Scientist: A lone phenylalanine sits on a strand at this site, among aliphatic and charged side chains. The target is a bacterial adenylate cyclase, possibly just one domain of it, and the binder is a 66-residue minibinder that meets it with two helices.

Target sequence: MEIERKFLVKHLPEGLDLHPHCEIEQGYLCSHPTVRIRRIDNRYVLTVKEHLRTDSSAIVNREEEFEMRADDYLRLREKCDGRLLSKTRYRILLRRLHADGNFDDLVAELDLFHGRHEGLMLVEVEFPHTLEADAFEPPDWFGADVSHDPRYRNSRLAASERPPFLNTSTPQ

Starting binder: MSERERERERREREDDEALREAFRVVARRYPEYANDDSLSDDERRRILEKLARILAILADQIDERQ

A model of the two together, with the target as the first chain:
Amino acid sequence: MEIERKFLVKHLPEGLDLHPHCEIEQGYLCSHPTVRIRRIDNRYVLTVKEHLRTDSSAIVNREEEFEMRADDYLRLREKCDGRLLSKTRYRILLRRLHADGNFDDLVAELDLFHGRHEGLMLVEVEFPHTLEADAFEPPDWFGADVSHDPRYRNSRLAASERPPFLNTSTPQ
Amino acid sequence: MSERERERERREREDDEALREAFRVVARRYPEYANDDSLSDDERRRILEKLARILAILADQIDERQ
Repeated sequence: MEIERKFLVKHLPEGLDLHPHCEIEQGYLCSHPTVRIRRIDNRYVLTVKEHLRTDSSAIVNREEEFEMRADDYLRLREKCDGRLLSKTRYRILLRRLHADGNFDDLVAELDLFHGRHEGLMLVEVEFPHTLEADAFEPPDWFGADVSHDPRYRNSRLAASERPPFLNTSTPQ
Repeated sequence: MSERERERERREREDDEALREAFRVVARRYPEYANDDSLSDDERRRILEKLARILAILADQIDERQ
């Protein structure tokens, strides 16, 4: 089960290059179900996602992944018909202090897009439960919540020629 | 038939072909994991169960599109 929220980015956090990061290419073979291939540095992953209906602020997916060979990736990449994205993903810990005095960490996945979507910045956070997703208070550098805005689904971005807002404005 | 409609039909055929290719990719890897002596029994079982779930999802979608 994948439970996530997605936001625009107001500004980049300081010390970005000190956070773990990877280079990602990803492509979409079809939308329903979502069948995605991804190269993460030198690893190649096939993902199948099934979107689940919910009343939450989060998007909830049933997701299965398996790692494939590079030659399988290249064959499937040809089938994406140009529905490809390129981005650098940073993993940024968001420390939470709970009322019982314990800490845990959420991971913010900050994506800096390249190519056709150069300048687009999105941040995603995955949650263990929808109640935590609904209660999440974003840090100051997060912008608008676009979790349920279909224009910011990665499959839609992969199929489009440029970001949803690049025609007339800067990211909010 | 409009040009938009022809493009849509072409894309649907390409998506159907892509879905079948994804199925073949996963299906070819199944026996390779099943016969991989470097995996523990638990690792092998977990990987094969995951592949079976993926294959079931893909197969259901392929059947629905026919």

Colleague: The complexes are computer models, so structures and binding outcomes alike are predicted, not measured.

Scientist: The first trial pairs L19→Y in helix 1 with K50→N in helix 2. Binder L19 only grazes target C30 and V35, while K50 rests against target E65 and hydrogen-bonds to its backbone. What happens?

Colleague: The pair ranks far lower than the start, with no reliable placement on the target. Tyrosine may be too bulky, or asparagine too short to reach that backbone, but the two effects can't be separated.

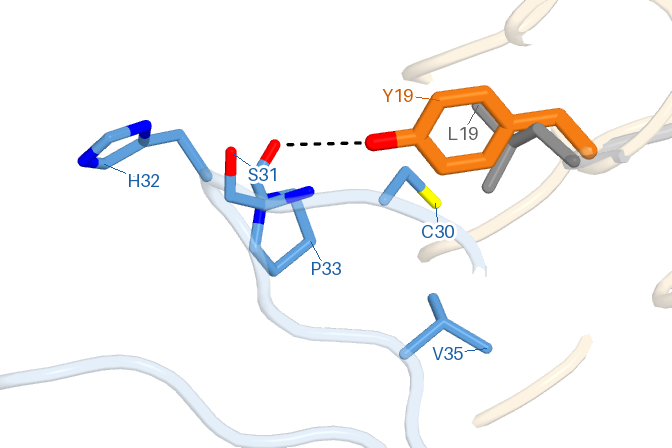
Binder L19→Y beside target C30, S31, H32, P33 and V35, with the old side chain gray, the new one orange and target residues blue. Each close-up shows one of several predicted models, with close polar atoms joined by dashes; the text counts only contacts that most of the models share.

Scientist: What about R65→L, at the end of helix 2, where the arginine just brushes target C30 and H32?

Colleague: The ranking hardly moves, so the start remains the current lead. The leucine finds no lasting contact, and some packing shifts elsewhere. This position probably lies too far out to matter much.

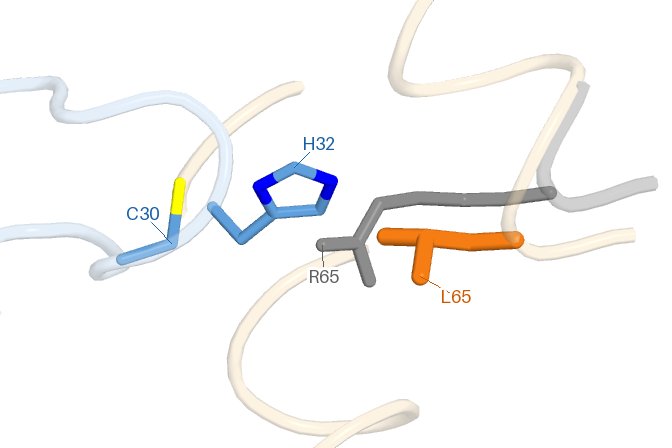
Binder R65→L near target C30 and H32.

Scientist: Next come A18→E and R53→K together. In helix 1, A18 lies against target L29; in helix 2, R53 lies along target E64 and forms a salt bridge with it.

Colleague: That combination is expected to hurt. The lysine keeps both interactions with E64. The glutamate touches target L29 and K79 and pairs with target R83, while binder D15 loses its own bridge to R83. The new acid may merely take over a neighbor's partner while putting charge beside a leucine, though this trial alone can't assign blame.

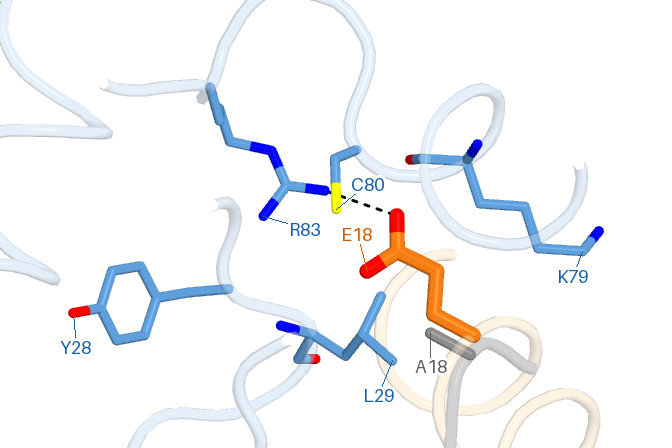
Binder A18→E among target Y28, L29, K79, C80 and R83.

Scientist: Suppose helix 1 takes V25→K and V26→Y. The first valine contacts target D72 and L76, and the second meets that phenylalanine, target F66.

Colleague: This design ranks far lower, and its docking is too uncertain to read contacts from. Lysine could be repelled by nearby target R75, or a rigid tyrosine ring could crowd F66. Either mutation, or both, may be responsible.

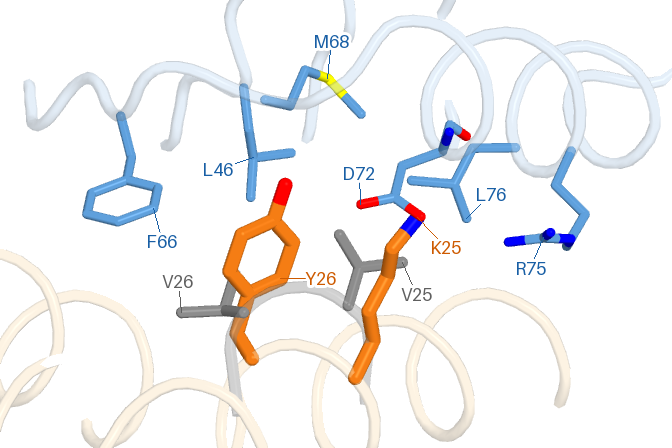
Binder V25→K and V26→Y with target L46, F66, M68, D72, R75 and L76.

Scientist: And E21→H alone? That helix 1 glutamate makes a salt bridge with target R75 and leans on target L76.

Colleague: It is expected to hurt badly, and no convincing complex emerges. Histidine is mostly neutral, so the likely cost is the loss of a negative charge facing target R75 and K79.

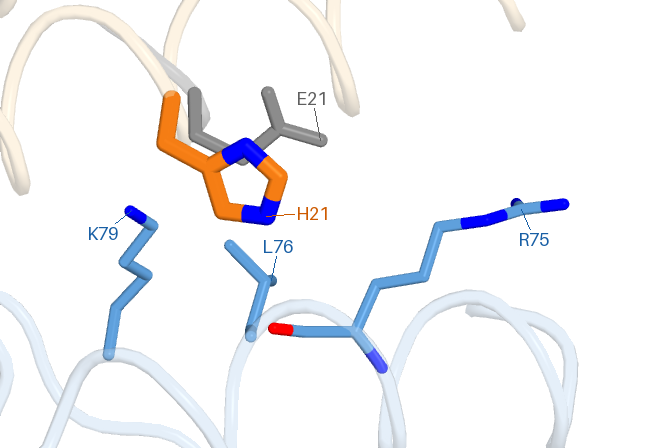
Binder E21→H beside target R75, L76 and K79.

Scientist: How does R53→G fare, removing the helix 2 side chain that touches and pairs with target E64?

Colleague: It ranks far below the current lead, without a dependable bound arrangement. Glycine offers neither charge nor side-chain packing, and it tends to destabilize helices. Any of these could contribute.

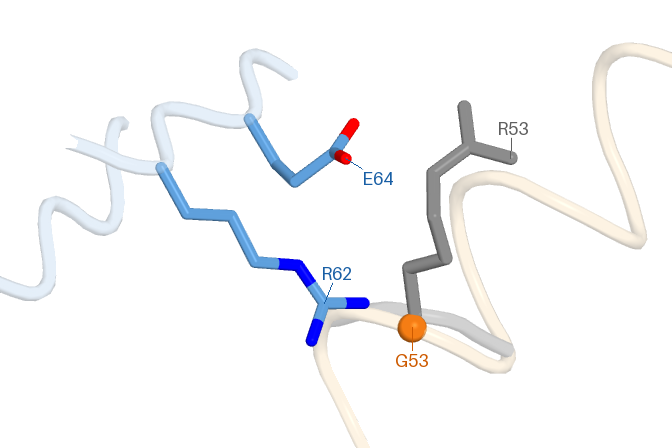
Binder R53→G near target R62 and E64.

Scientist: Then take R53→K by itself, at that same contact with target E64.

Colleague: It ranks about level, so the start stays. Lysine preserves the packing and the salt bridge; elsewhere, binder E17 gains a bridge to target K79 and binder D15 slips off target C30. A long, positive side chain seems sufficient. This also points to A18→E as the likely problem in the earlier pair.

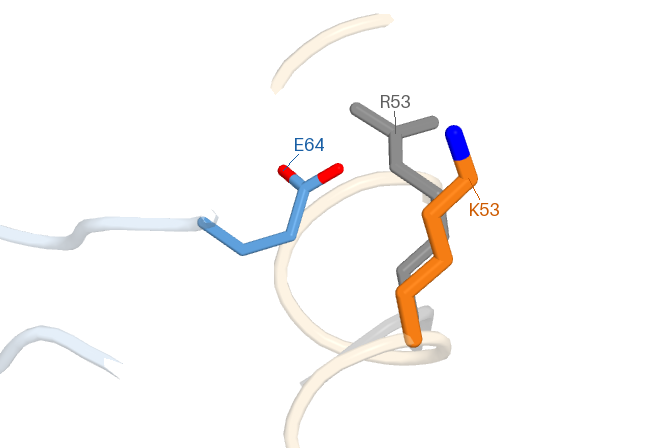
Binder R53→K opposite target E64.

Scientist: Now L19→R with I54→V. Binder L19 skims target C30 and V35, and I54, in helix 2, presses against target E64 and F66.

Colleague: Together they rank lower. The arginine contacts C30, while the valine touches target V48 and E64 but no longer F66. Binder R29 also leaves F66, although binder E17 gains a bridge to target K79. Thinner cover on the ring is a plausible cause, but so is a charge near the nonpolar V35.

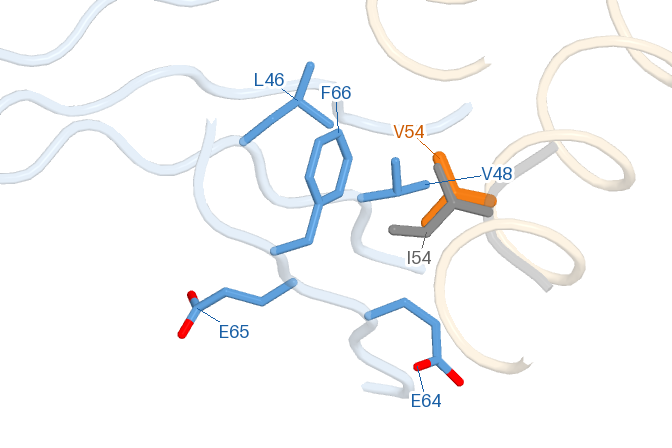
Binder I54→V with target L46, V48, E64, E65 and F66.

Scientist: What does V26→M do, where the helix 1 valine rests on target F66?

Colleague: It is expected to help greatly, and this design becomes the current lead. Methionine keeps F66 and also reaches target L46. Binder Y33 and I47 now meet F66 too, as binder R29 loses it, and binder I57 trades target P33 for E64. A longer, flexible, nonpolar chain probably fills space that valine leaves open, letting both helices settle around the ring.

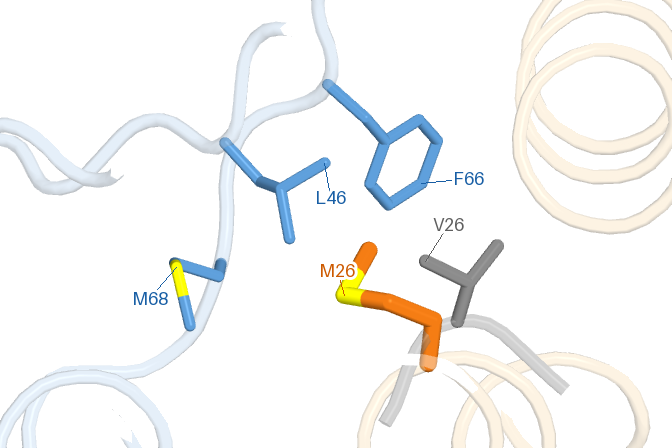
Binder V26→M beside target L46, F66 and M68.

Scientist: With M26 carried forward, consider I57→V. This helix 2 isoleucine touches target V48 and E64.

Colleague: There is no real change in rank, and it isn't kept. Valine holds on to V48 and gives up E64, which suggests that the second contact adds little.

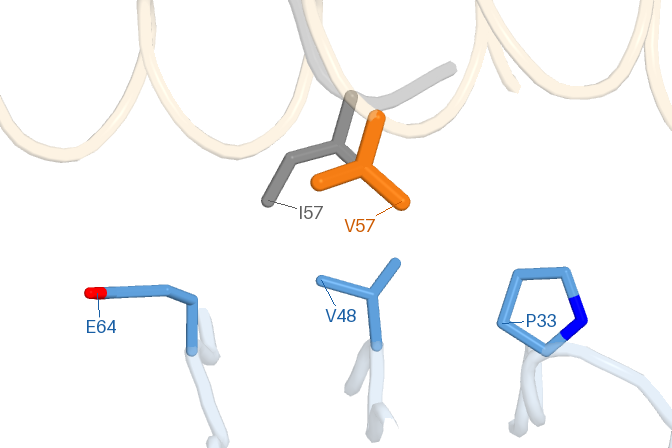
Binder I57→V near target P33, V48 and E64.

Scientist: How about D15→A in helix 1, where the aspartate forms a salt bridge with target R83?

Colleague: It ranks alongside the current lead, which stays. Alanine makes only glancing contact with target L29. Meanwhile, binder L19 meets target C30, binder V25 meets target R75, and binder R29 pairs with target D71. Either the lost bridge is worth little or these gains offset it.

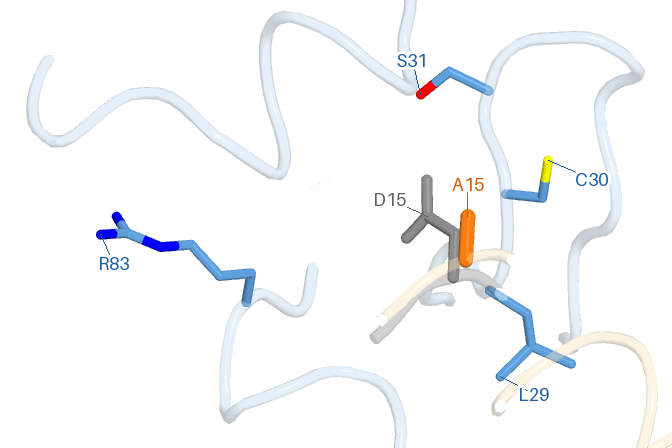
Binder D15→A with target L29, C30, S31 and R83.

Scientist: In the current lead, binder L19 has just a faint contact with target V35. What comes of L19→V?

Colleague: It is expected neither to help nor to hurt, so leucine stays. The valine sits against target C30, apparently exchanging one modest nonpolar contact for another.

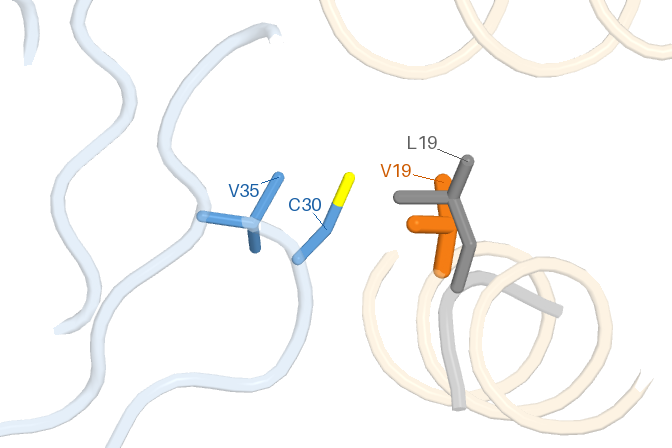
Binder L19→V beside target C30 and V35.

Scientist: And L19→M, replacing that same light touch on target V35?

Colleague: The rank is essentially unchanged, as is the current lead. Methionine reaches both target C30 and V35, so the extra contact doesn't translate into a gain. The position seems to accept aliphatic side chains of several sizes.

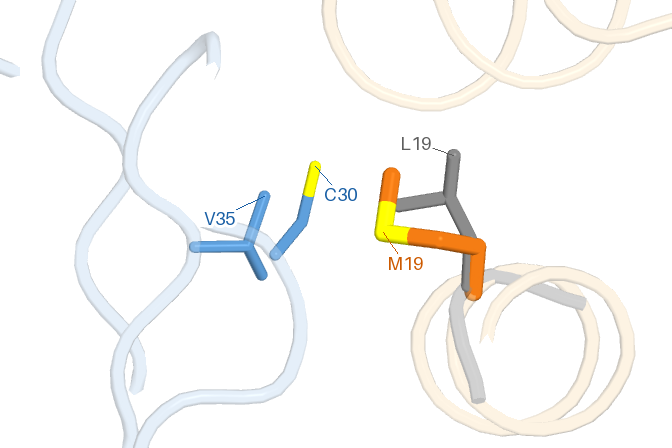
Binder L19→M beside target C30 and V35.

Scientist: Another trial combines D15→I and Y33→F, both in helix 1. The aspartate pairs with target R83, and the tyrosine lies against target F66.

Colleague: This one ranks higher and becomes the current lead, with both mutations retained. Isoleucine gives up the salt bridge and nestles against target C30, while the new phenylalanine stays on F66. Binder R29 returns to F66 and hydrogen-bonds to the backbone of target E67, though binder R11 loses a bridge to target D81. More nonpolar side chains may suit both spots, but neither mutation appears alone, so neither can take the credit.

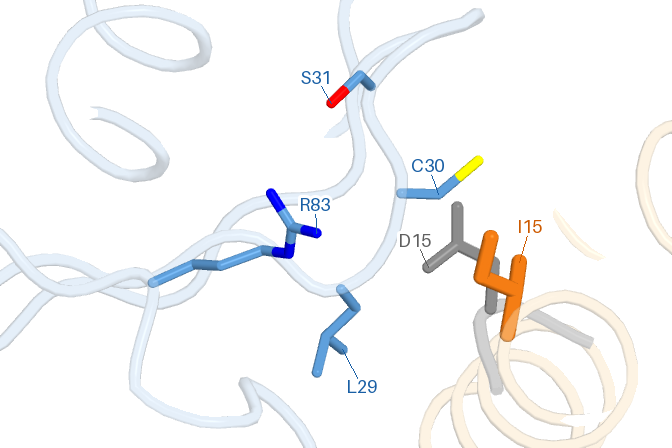
Binder D15→I with target L29, C30, S31 and R83.

Scientist: From there, what about E17→Y with M26→I? In helix 1, E17 scarcely reaches target K79, and M26 contacts target L46 and F66.

Colleague: The pair is expected to hurt a great deal. Tyrosine has no stable partner, and isoleucine still touches L46 and F66. However, binder I47 and K50 both leave F66, and binder I54 leaves target E65, though K50 gains a hydrogen bond to that residue's backbone. The branched isoleucine may disturb the fit around the ring, or losing an acid near K79 may matter; the cause remains unresolved.

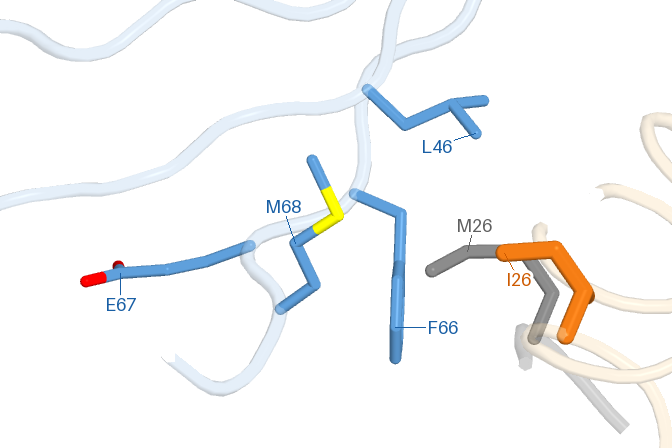
Binder M26→I among target L46, F66, E67 and M68.

Scientist: What does I57→V do in the current lead, where the helix 2 isoleucine still contacts target V48 and E64?

Colleague: It ranks about the same and isn't adopted. Valine again keeps only V48, which binder I54 now touches as binder L58 lets go. The neighbors seem able to adjust to a slightly smaller side chain.

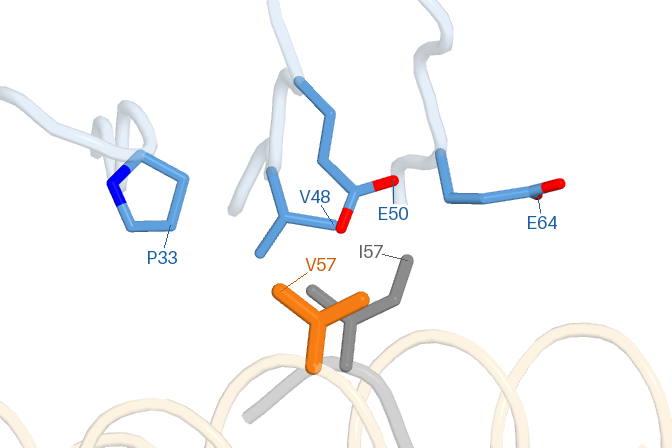
Binder I57→V near target P33, V48, E50 and E64.

Scientist: Which design is best overall?

Colleague: The one carrying D15→I, V26→M and Y33→F. It ranks far higher than the start, and its interface is predicted with confidence.

Final binder: MSERERERERREREIDEALREAFRVMARRYPEFANDDSLSDDERRRILEKLARILAILADQIDERQ

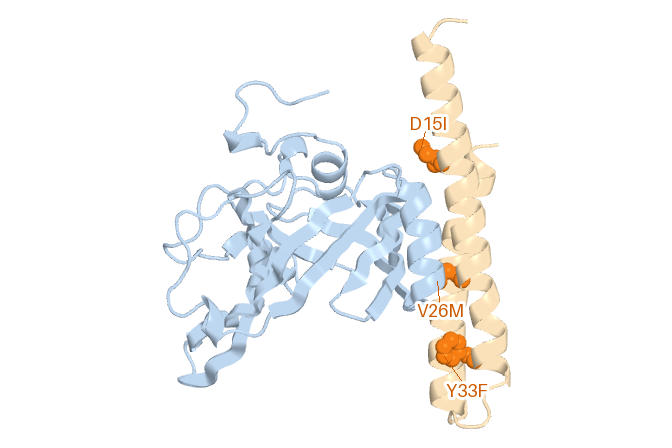
The whole final complex, with the target pale blue, the binder pale orange and the side chains changed by D15→I, V26→M and Y33→F as orange spheres.

Scientist: So what does this target want from a binder?

Colleague: The predictions favor nonpolar packing around target F66, supplied by binder M26, F33, I47, L51 and I54, with the long side chains of R29 and K50 alongside. The clearest single gain is a flexible methionine at binder position 26 that also reaches target L46. Binder I15 and F33 are favored as a pair.

Around that core, they favor complementary charges: an acid at binder position 21 for target R75, and arginine or lysine at 53 for target E64. There is more freedom at binder position 19, which takes leucine, valine or methionine, at 57, which takes isoleucine or valine, and at the outlying 65.

On the binder, they argue against histidine at 21, glycine at 53 and probably glutamate at 18. Tyrosine or arginine at 19, tyrosine at 17, lysine at 25, tyrosine or isoleucine at 26, asparagine at 50 and valine at 54 also call for caution, although each ranks lower only in company with another mutation and is untested alone.